# Substitutions in a minibinder for a Brevibacillus NAD-dependent epimerase/dehydratase family protein

Target sequence: MGFRQDLLPIQTKFMRELHINHIIVRFGPVYGKNSNGLWDKRTSAMMQQLGEGKEMVRTSNLYKSFIHVEDLAAALHELVDSEYTGTIHLGPSEKESYYSFHWKMAGMLGLNQELIKDNQLAPDEARKLGIPLDTSLDTTIARRMLTRSFRQTSR

Starting minibinder: QSLIELLEELILEFQDLFDDDSDLSDDPLKRLSSFLNEDIKIRRSPDGRYSIELKRKDGKGYLILEIPPPPSPEDVLEKIEKRKKKQ

Folding the sequences together gives this model.
Amino acid sequence: MGFRQDLLPIQTKFMRELHINHIIVRFGPVYGKNSNGLWDKRTSAMMQQLGEGKEMVRTSNLYKSFIHVEDLAAALHELVDSEYTGTIHLGPSEKESYYSFHWKMAGMLGLNQELIKDNQLAPDEARKLGIPLDTSLDTTIARRMLTRSFRQTSR
Amino acid sequence: QSLIELLEELILEFQDLFDDDSDLSDDPLKRLSSFLNEDIKIRRSPDGRYSIELKRKDGKGYLILEIPPPPSPEDVLEKIEKRKKKQ
């Protein structure tokens, strides 16, 4: 059964591409290693700072859906071949604060977790700065639809 | 190199390029040009954001990746603290 898009002769190419079969993919901050074995910029900066014995402050009430790059790429590869259309959020089922993410990553990497101090951004200050406190994603559709799972940050 | 491995490299490079206040005197598309082909394109929206488009098979359109994520509030707070110390 053919698709009848050509029955709309004035429809712009942009509207056609946007309307018919696109997937809008959203995900949080990405972490992982490149092909040379080097960690992403955020993780590398933490490794350098903690390796020098320096403290770092990370906010415990700013939430994201941190996603491992390998899981993201595999999910994208699966979506290229899927029948899905619409918006999909990729990432693990549980959100993480920046504090929790860095604390867990430091532990996984054998670094001194006690150098990571938590802080909270007051909701009034967050609003004045235009900073949403929770930008984590509801990943239910991806978890039901895809065969790929998304790892949680290690404990 | 598999498509999965190419996507891993592209995503990390794209995120690192737009993660902080980088010098944009170089065209971001030029830095990412080795990743682009008939199936992988980068577009710039009217508001200046970049997205990665992956062509789907059999005329199914595109996956549209909205990268980079918004600036980290921790980065914003760090910049504020640096300005205070420069007084």

All structures and binding effects here come from computation, with none measured in the laboratory.

## D16Q/R56Y/I80Y

The D16Q/R56Y/I80Y design is predicted to bind more weakly than the starting sequence. From a binder loop, Arg56 hydrogen-bonds to the target backbone at Asn21, Ser82 and Tyr84. Tyrosine gives up these bonds, resting against target Ile23 and Val80, and the binder shifts. Binder Gln16 still only grazes target Lys41, while binder Tyr80 gains contact with target Leu129. The lost bonds may contribute, but their effect is not isolated.

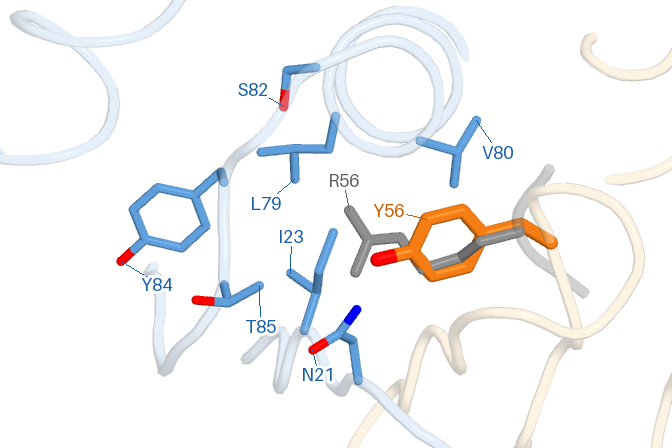
R56Y near target Asn21, Ile23, Val80, Ser82 and Tyr84, with the old side chain gray, the new one orange and target residues blue. These views use one predicted model apiece and draw its polar contacts as dashes; the text goes by what most predictions agree on, which may be fewer bonds.

## I11L/P68V

With I11L/P68V, computed binding goes up. In the binder's first helix, Leu11 keeps isoleucine's contacts with target Val69 and Leu72 and trades Val30 for Ala73 and Leu76. In the third strand, Pro68 has no steady partner, whereas valine touches target Arg26 and Leu137 and pairs with the Phe27 backbone. Valine has the backbone NH that proline lacks, which plausibly extends the strand pairing. Either substitution could be responsible, and both enter the parent sequence.

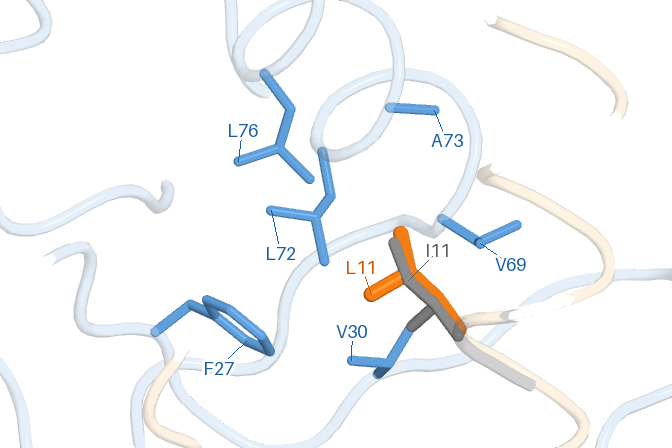
I11L among target Val30, Val69, Leu72, Ala73 and Leu76.

## L7R/K82Y

L7R/K82Y brings a large predicted loss, and the binder can no longer be placed reliably. Leu7, in its first helix, lies at the edge of target Ala73 and Leu76, while binder Lys82 has no lasting contact. A charge beside that nonpolar patch is the likelier problem, although disturbed binder folding is also possible.

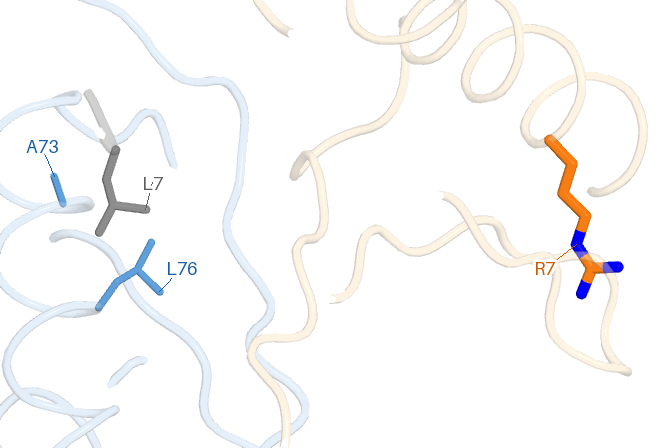
L7R near target Ala73 and Leu76, with the variant laid onto the earlier pose.

## I4L/E8L/D16N

Computed binding holds about level with I4L/E8L/D16N, so the parent sequence stays. Along the binder's first helix, Leu4 keeps target Ala73 but loses His77, and Leu8 keeps target Val69 and Glu70 but loses Ala73. Binder Asn16 touches target Lys41 without aspartate's backbone hydrogen bond. New contacts, including binder Phe14 with target Phe27, may compensate.

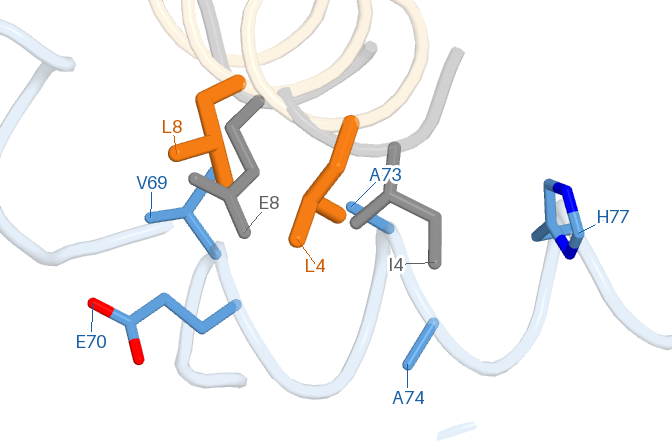
E8L and I4L facing target Val69, Glu70, Ala73 and His77.

## L77M/K84R

L77M/K84R leaves predicted binding essentially unchanged and is not kept. Both sit in the binder's third helix. Methionine loses leucine's marginal contact with target Leu129, and neither residue at position 84 engages the target, so little seems at stake.

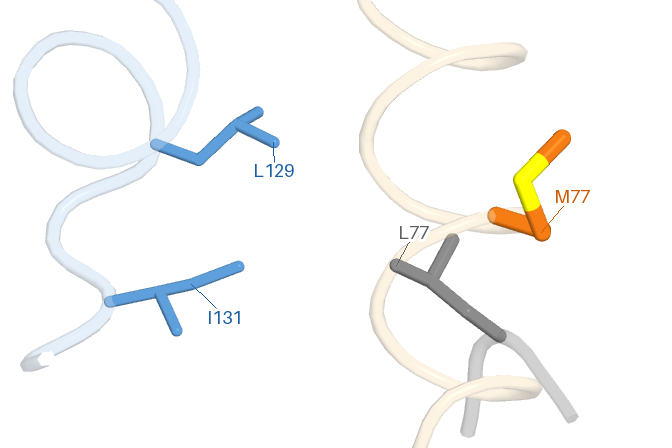
L77M near target Leu129 and Ile131.

## G61R/E66D

For G61R/E66D, computed binding goes down. In the binder's third strand, Glu66 pairs with the target backbone at Val25 and Phe27 and forms a salt bridge with Arg26. Aspartate retains the bridge but loses the pairing, and the pose moves. Its shorter reach and poorer strand preference could explain this. So could replacing flexible Gly61 in the preceding loop with an arginine that finds no partner.

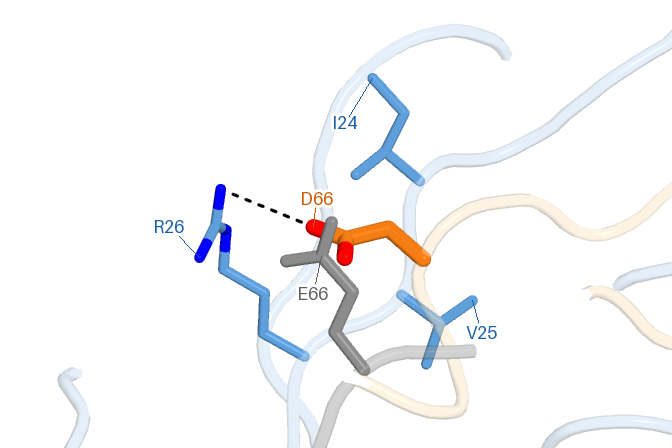
E66D beside target Ile24, Val25 and Arg26.

## P73T/E74R/K82R

P73T/E74R/K82R has no clear effect on predicted binding, and the parent sequence remains. In the binder's third helix, threonine loses Pro73's contact with target Ile131, while positions 74 and 82 lack steady partners before and after. Binder Tyr62 also loses hold of target His22, apparently at little cost.

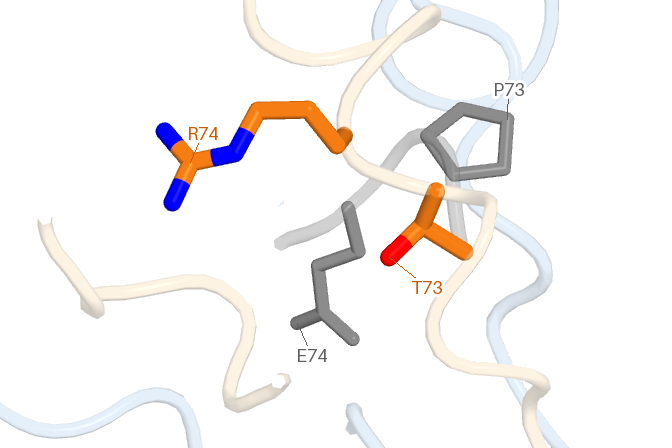
P73T and E74R, with the old binder laid onto the new pose and no target residue close enough to draw.

## R56Y/I67L

The R56Y/I67L design is predicted to bind about as tightly as the parent sequence and is set aside. Binder Tyr56 again gives up arginine's hydrogen bonds and leans on target Val80 as the pose shifts. In the third strand, Leu67 keeps target Phe27 and adds Gly28. Either this offsets a loss, or tyrosine costs little and the other substitutions weakened D16Q/R56Y/I80Y.

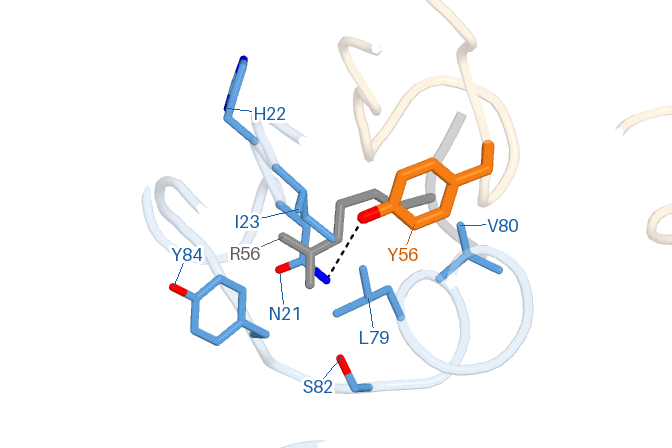
R56Y near target Asn21, Val80, Ser82 and Tyr84.

## Q15M/R56W

Q15M/R56W is predicted to bind far more weakly. In the binder's first helix, methionine preserves Gln15's packing against target Pro29 and Val30 but cannot donate its hydrogen bond to the Val30 backbone. Binder Trp56 bonds to the target Val80 backbone in place of arginine's partners. Binder Leu11 and Leu54 both leave target Leu76. Disturbing two polar anchors together may account for the size of the drop.

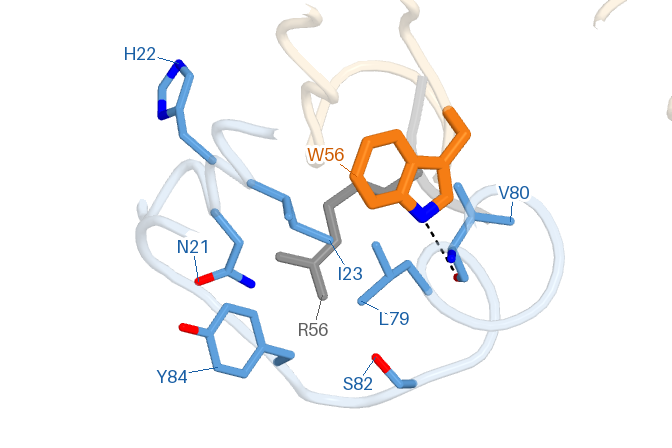
R56W near target Asn21, Ile23, Val80, Ser82 and Tyr84.

## E9M/L63Q

A predicted loss follows E9M/L63Q. Leu63, in the binder's third strand, nestles among target Ile23, Val25, Leu76, Leu79 and Val80. Glutamine leaves Val25 and Leu76 and bonds to the target backbone at Leu79 and Ser82, with a shift in pose. A polar amide probably suits this hydrophobic pocket poorly, though binder Met9 also forfeits glutamate's hydrogen bond to target Ser35.

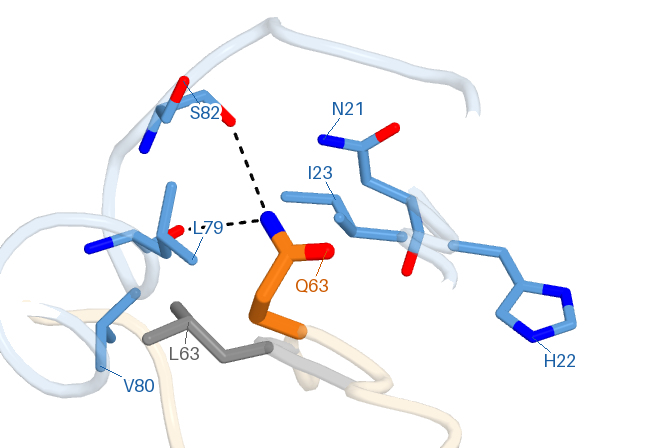
L63Q near target Ile23, Leu79, Val80 and Ser82, with the old binder laid onto the new pose.

## L3H/K60S/L65I

Computed binding falls sharply with L3H/K60S/L65I. Near the binder's N-terminus, histidine loses Leu3's contact with target His77, and loop Ser60 touches target Asn21 without lysine's backbone pairing. In the third strand, Ile65 keeps target Phe27 and Leu76 but loses Val25, while neighboring Glu66 unpairs from target Phe27. Isoleucine's branching near the backbone may unsettle the strand, but the three effects cannot be separated.

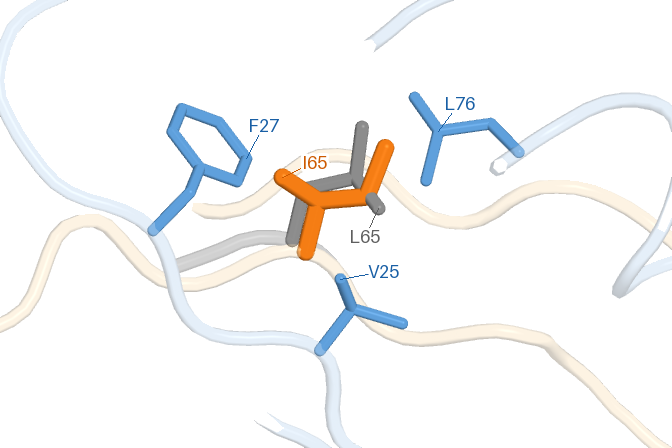
L65I against target Val25, Phe27 and Leu76.

## L3F/D75S/E78K

L3F/D75S/E78K yields neither a predicted gain nor a loss and is not adopted. Binder Phe3 meets target His77 as leucine does, suggesting room for either hydrophobic side chain. Positions 75 and 78, in the third helix, stay clear of the target.

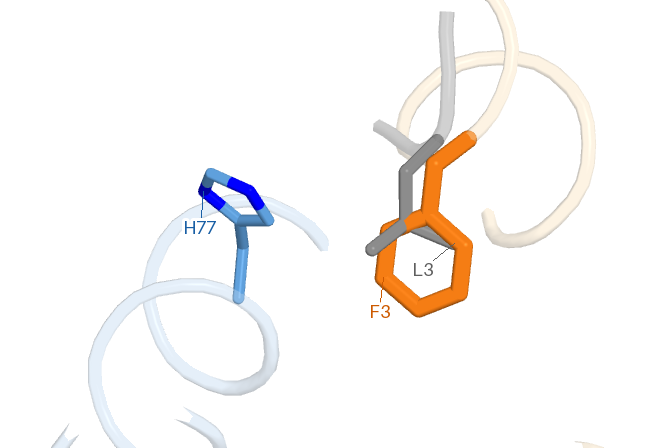
L3F beside target His77.

## D16N/K57S/P69T

The D16N/K57S/P69T design is predicted to bind more tightly and becomes the parent sequence. In a binder loop, Ser57 replaces lysine's salt bridge to target Asp81 with a hydrogen bond, keeps the backbone pairing with target Val80 and adds another bond to that backbone. A short hydroxyl side chain seems well suited to such close quarters. Binder Asn16 stays against target Lys41 without aspartate's hydrogen bond, and binder Thr69 brushes target Pro29 rather than Lys64. Serine is a plausible source of the gain but is never tested alone.

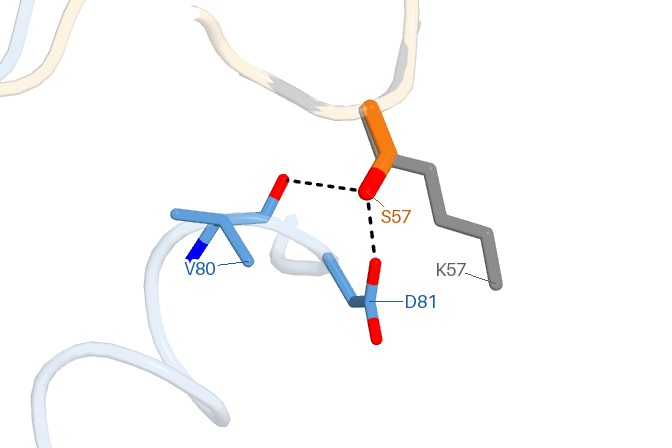
K57S beside target Val80 and Asp81.

## R56M/L63Y

R56M/L63Y produces a large predicted loss. Binder Met56 lacks arginine's hydrogen bonds and touches only target Val80. Binder Tyr63 keeps target Ile23, Val25 and Val80 but loses Leu76 and Leu79, suggesting that its ring fits the pocket poorly. These neighboring losses may compound each other.

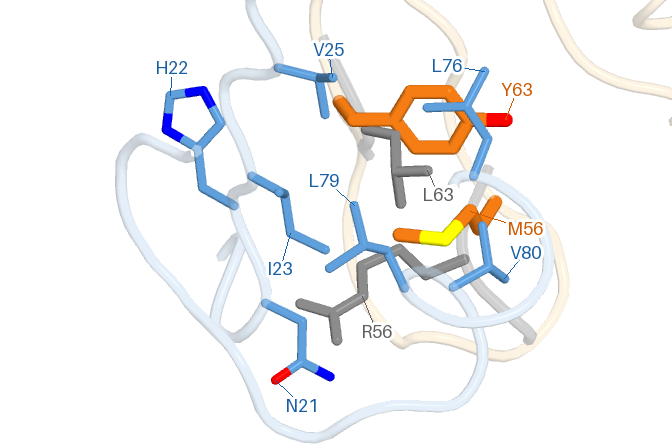
L63Y and R56M near target Asn21, Ile23, Val25, Leu76, Leu79 and Val80.

## Q15L/D19I

With Q15L/D19I, the binder is predicted to bind more weakly. Its Leu15 still touches target Val30 but loses glutamine's hydrogen bonds to that backbone and to target Arg42. Binder loop position 19 remains peripheral, moving from target Lys41 to Arg42. Together with Q15M/R56W, this suggests that the glutamine amide matters.

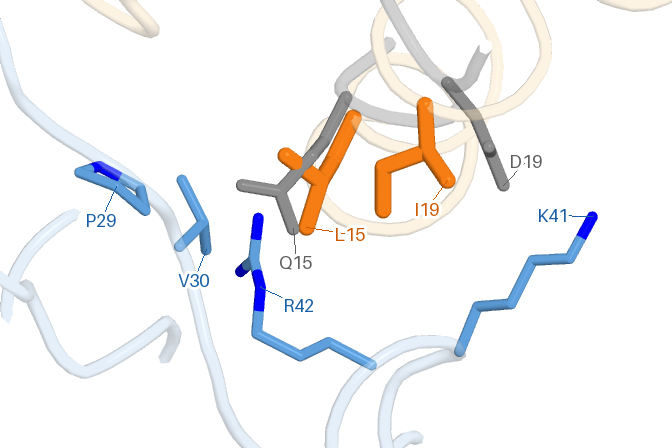
Q15L and D19I near target Pro29, Val30, Lys41 and Arg42.

## T69N/E81K

Computed binding stays about the same with T69N/E81K, which is not kept. In the loop after the binder's third strand, Asn69 sits more firmly against target Pro29 than threonine does and hydrogen-bonds to target Lys64. Binder position 81 remains without a partner. The contacts do not explain why the added bond brings no benefit.

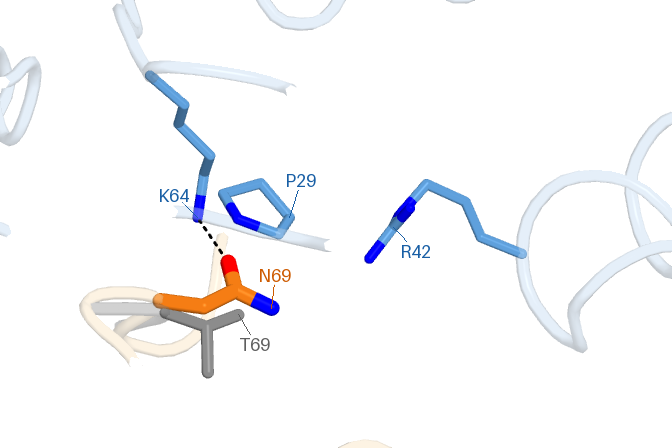
T69N near target Pro29, Arg42 and Lys64.

## The final design

The best design carries I11L/D16N/K57S/P68V/P69T and is predicted to bind more tightly than the start, with a confidently modelled interface.

Final sequence: QSLIELLEELLLEFQNLFDDDSDLSDDPLKRLSSFLNEDIKIRRSPDGRYSIELKRSDGKGYLILEIVTPPSPEDVLEKIEKRKKKQ

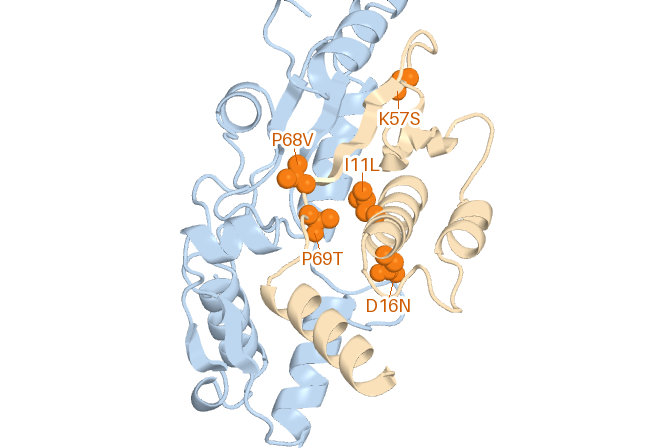
The final complex, with the target pale blue, the binder pale orange and side chains that differ from the start as orange spheres.

## What the target wants from a binder

The predictions favor a binder strand spanning positions 62 to 68 that pairs with the target backbone at Ile23, Val25 and Phe27. Leucines at binder positions 63 and 65 cover the hydrophobic surface around target Val25 and Leu76, Glu66 reaches target Arg26, and Val68 extends the pairing. Alongside, the binder's first helix presents hydrophobic residues at positions 3, 7 and 11 to the target stretch from Val69 to His77.

The favored polar anchors are binder Gln15 at target Val30 and Arg42, Ser57 at target Val80 and Asp81, and Arg56 at the target backbone of Asn21, Ser82 and Tyr84, although one design tolerates tyrosine there. Substitutions in the binder's third helix mostly make little predicted difference.

With the caveat that every substitution is tested in combination, the predictions argue against a charge at binder position 7, a polar or aromatic residue at 63, isoleucine at 65, aspartate at 66, and nonpolar replacements for Gln15.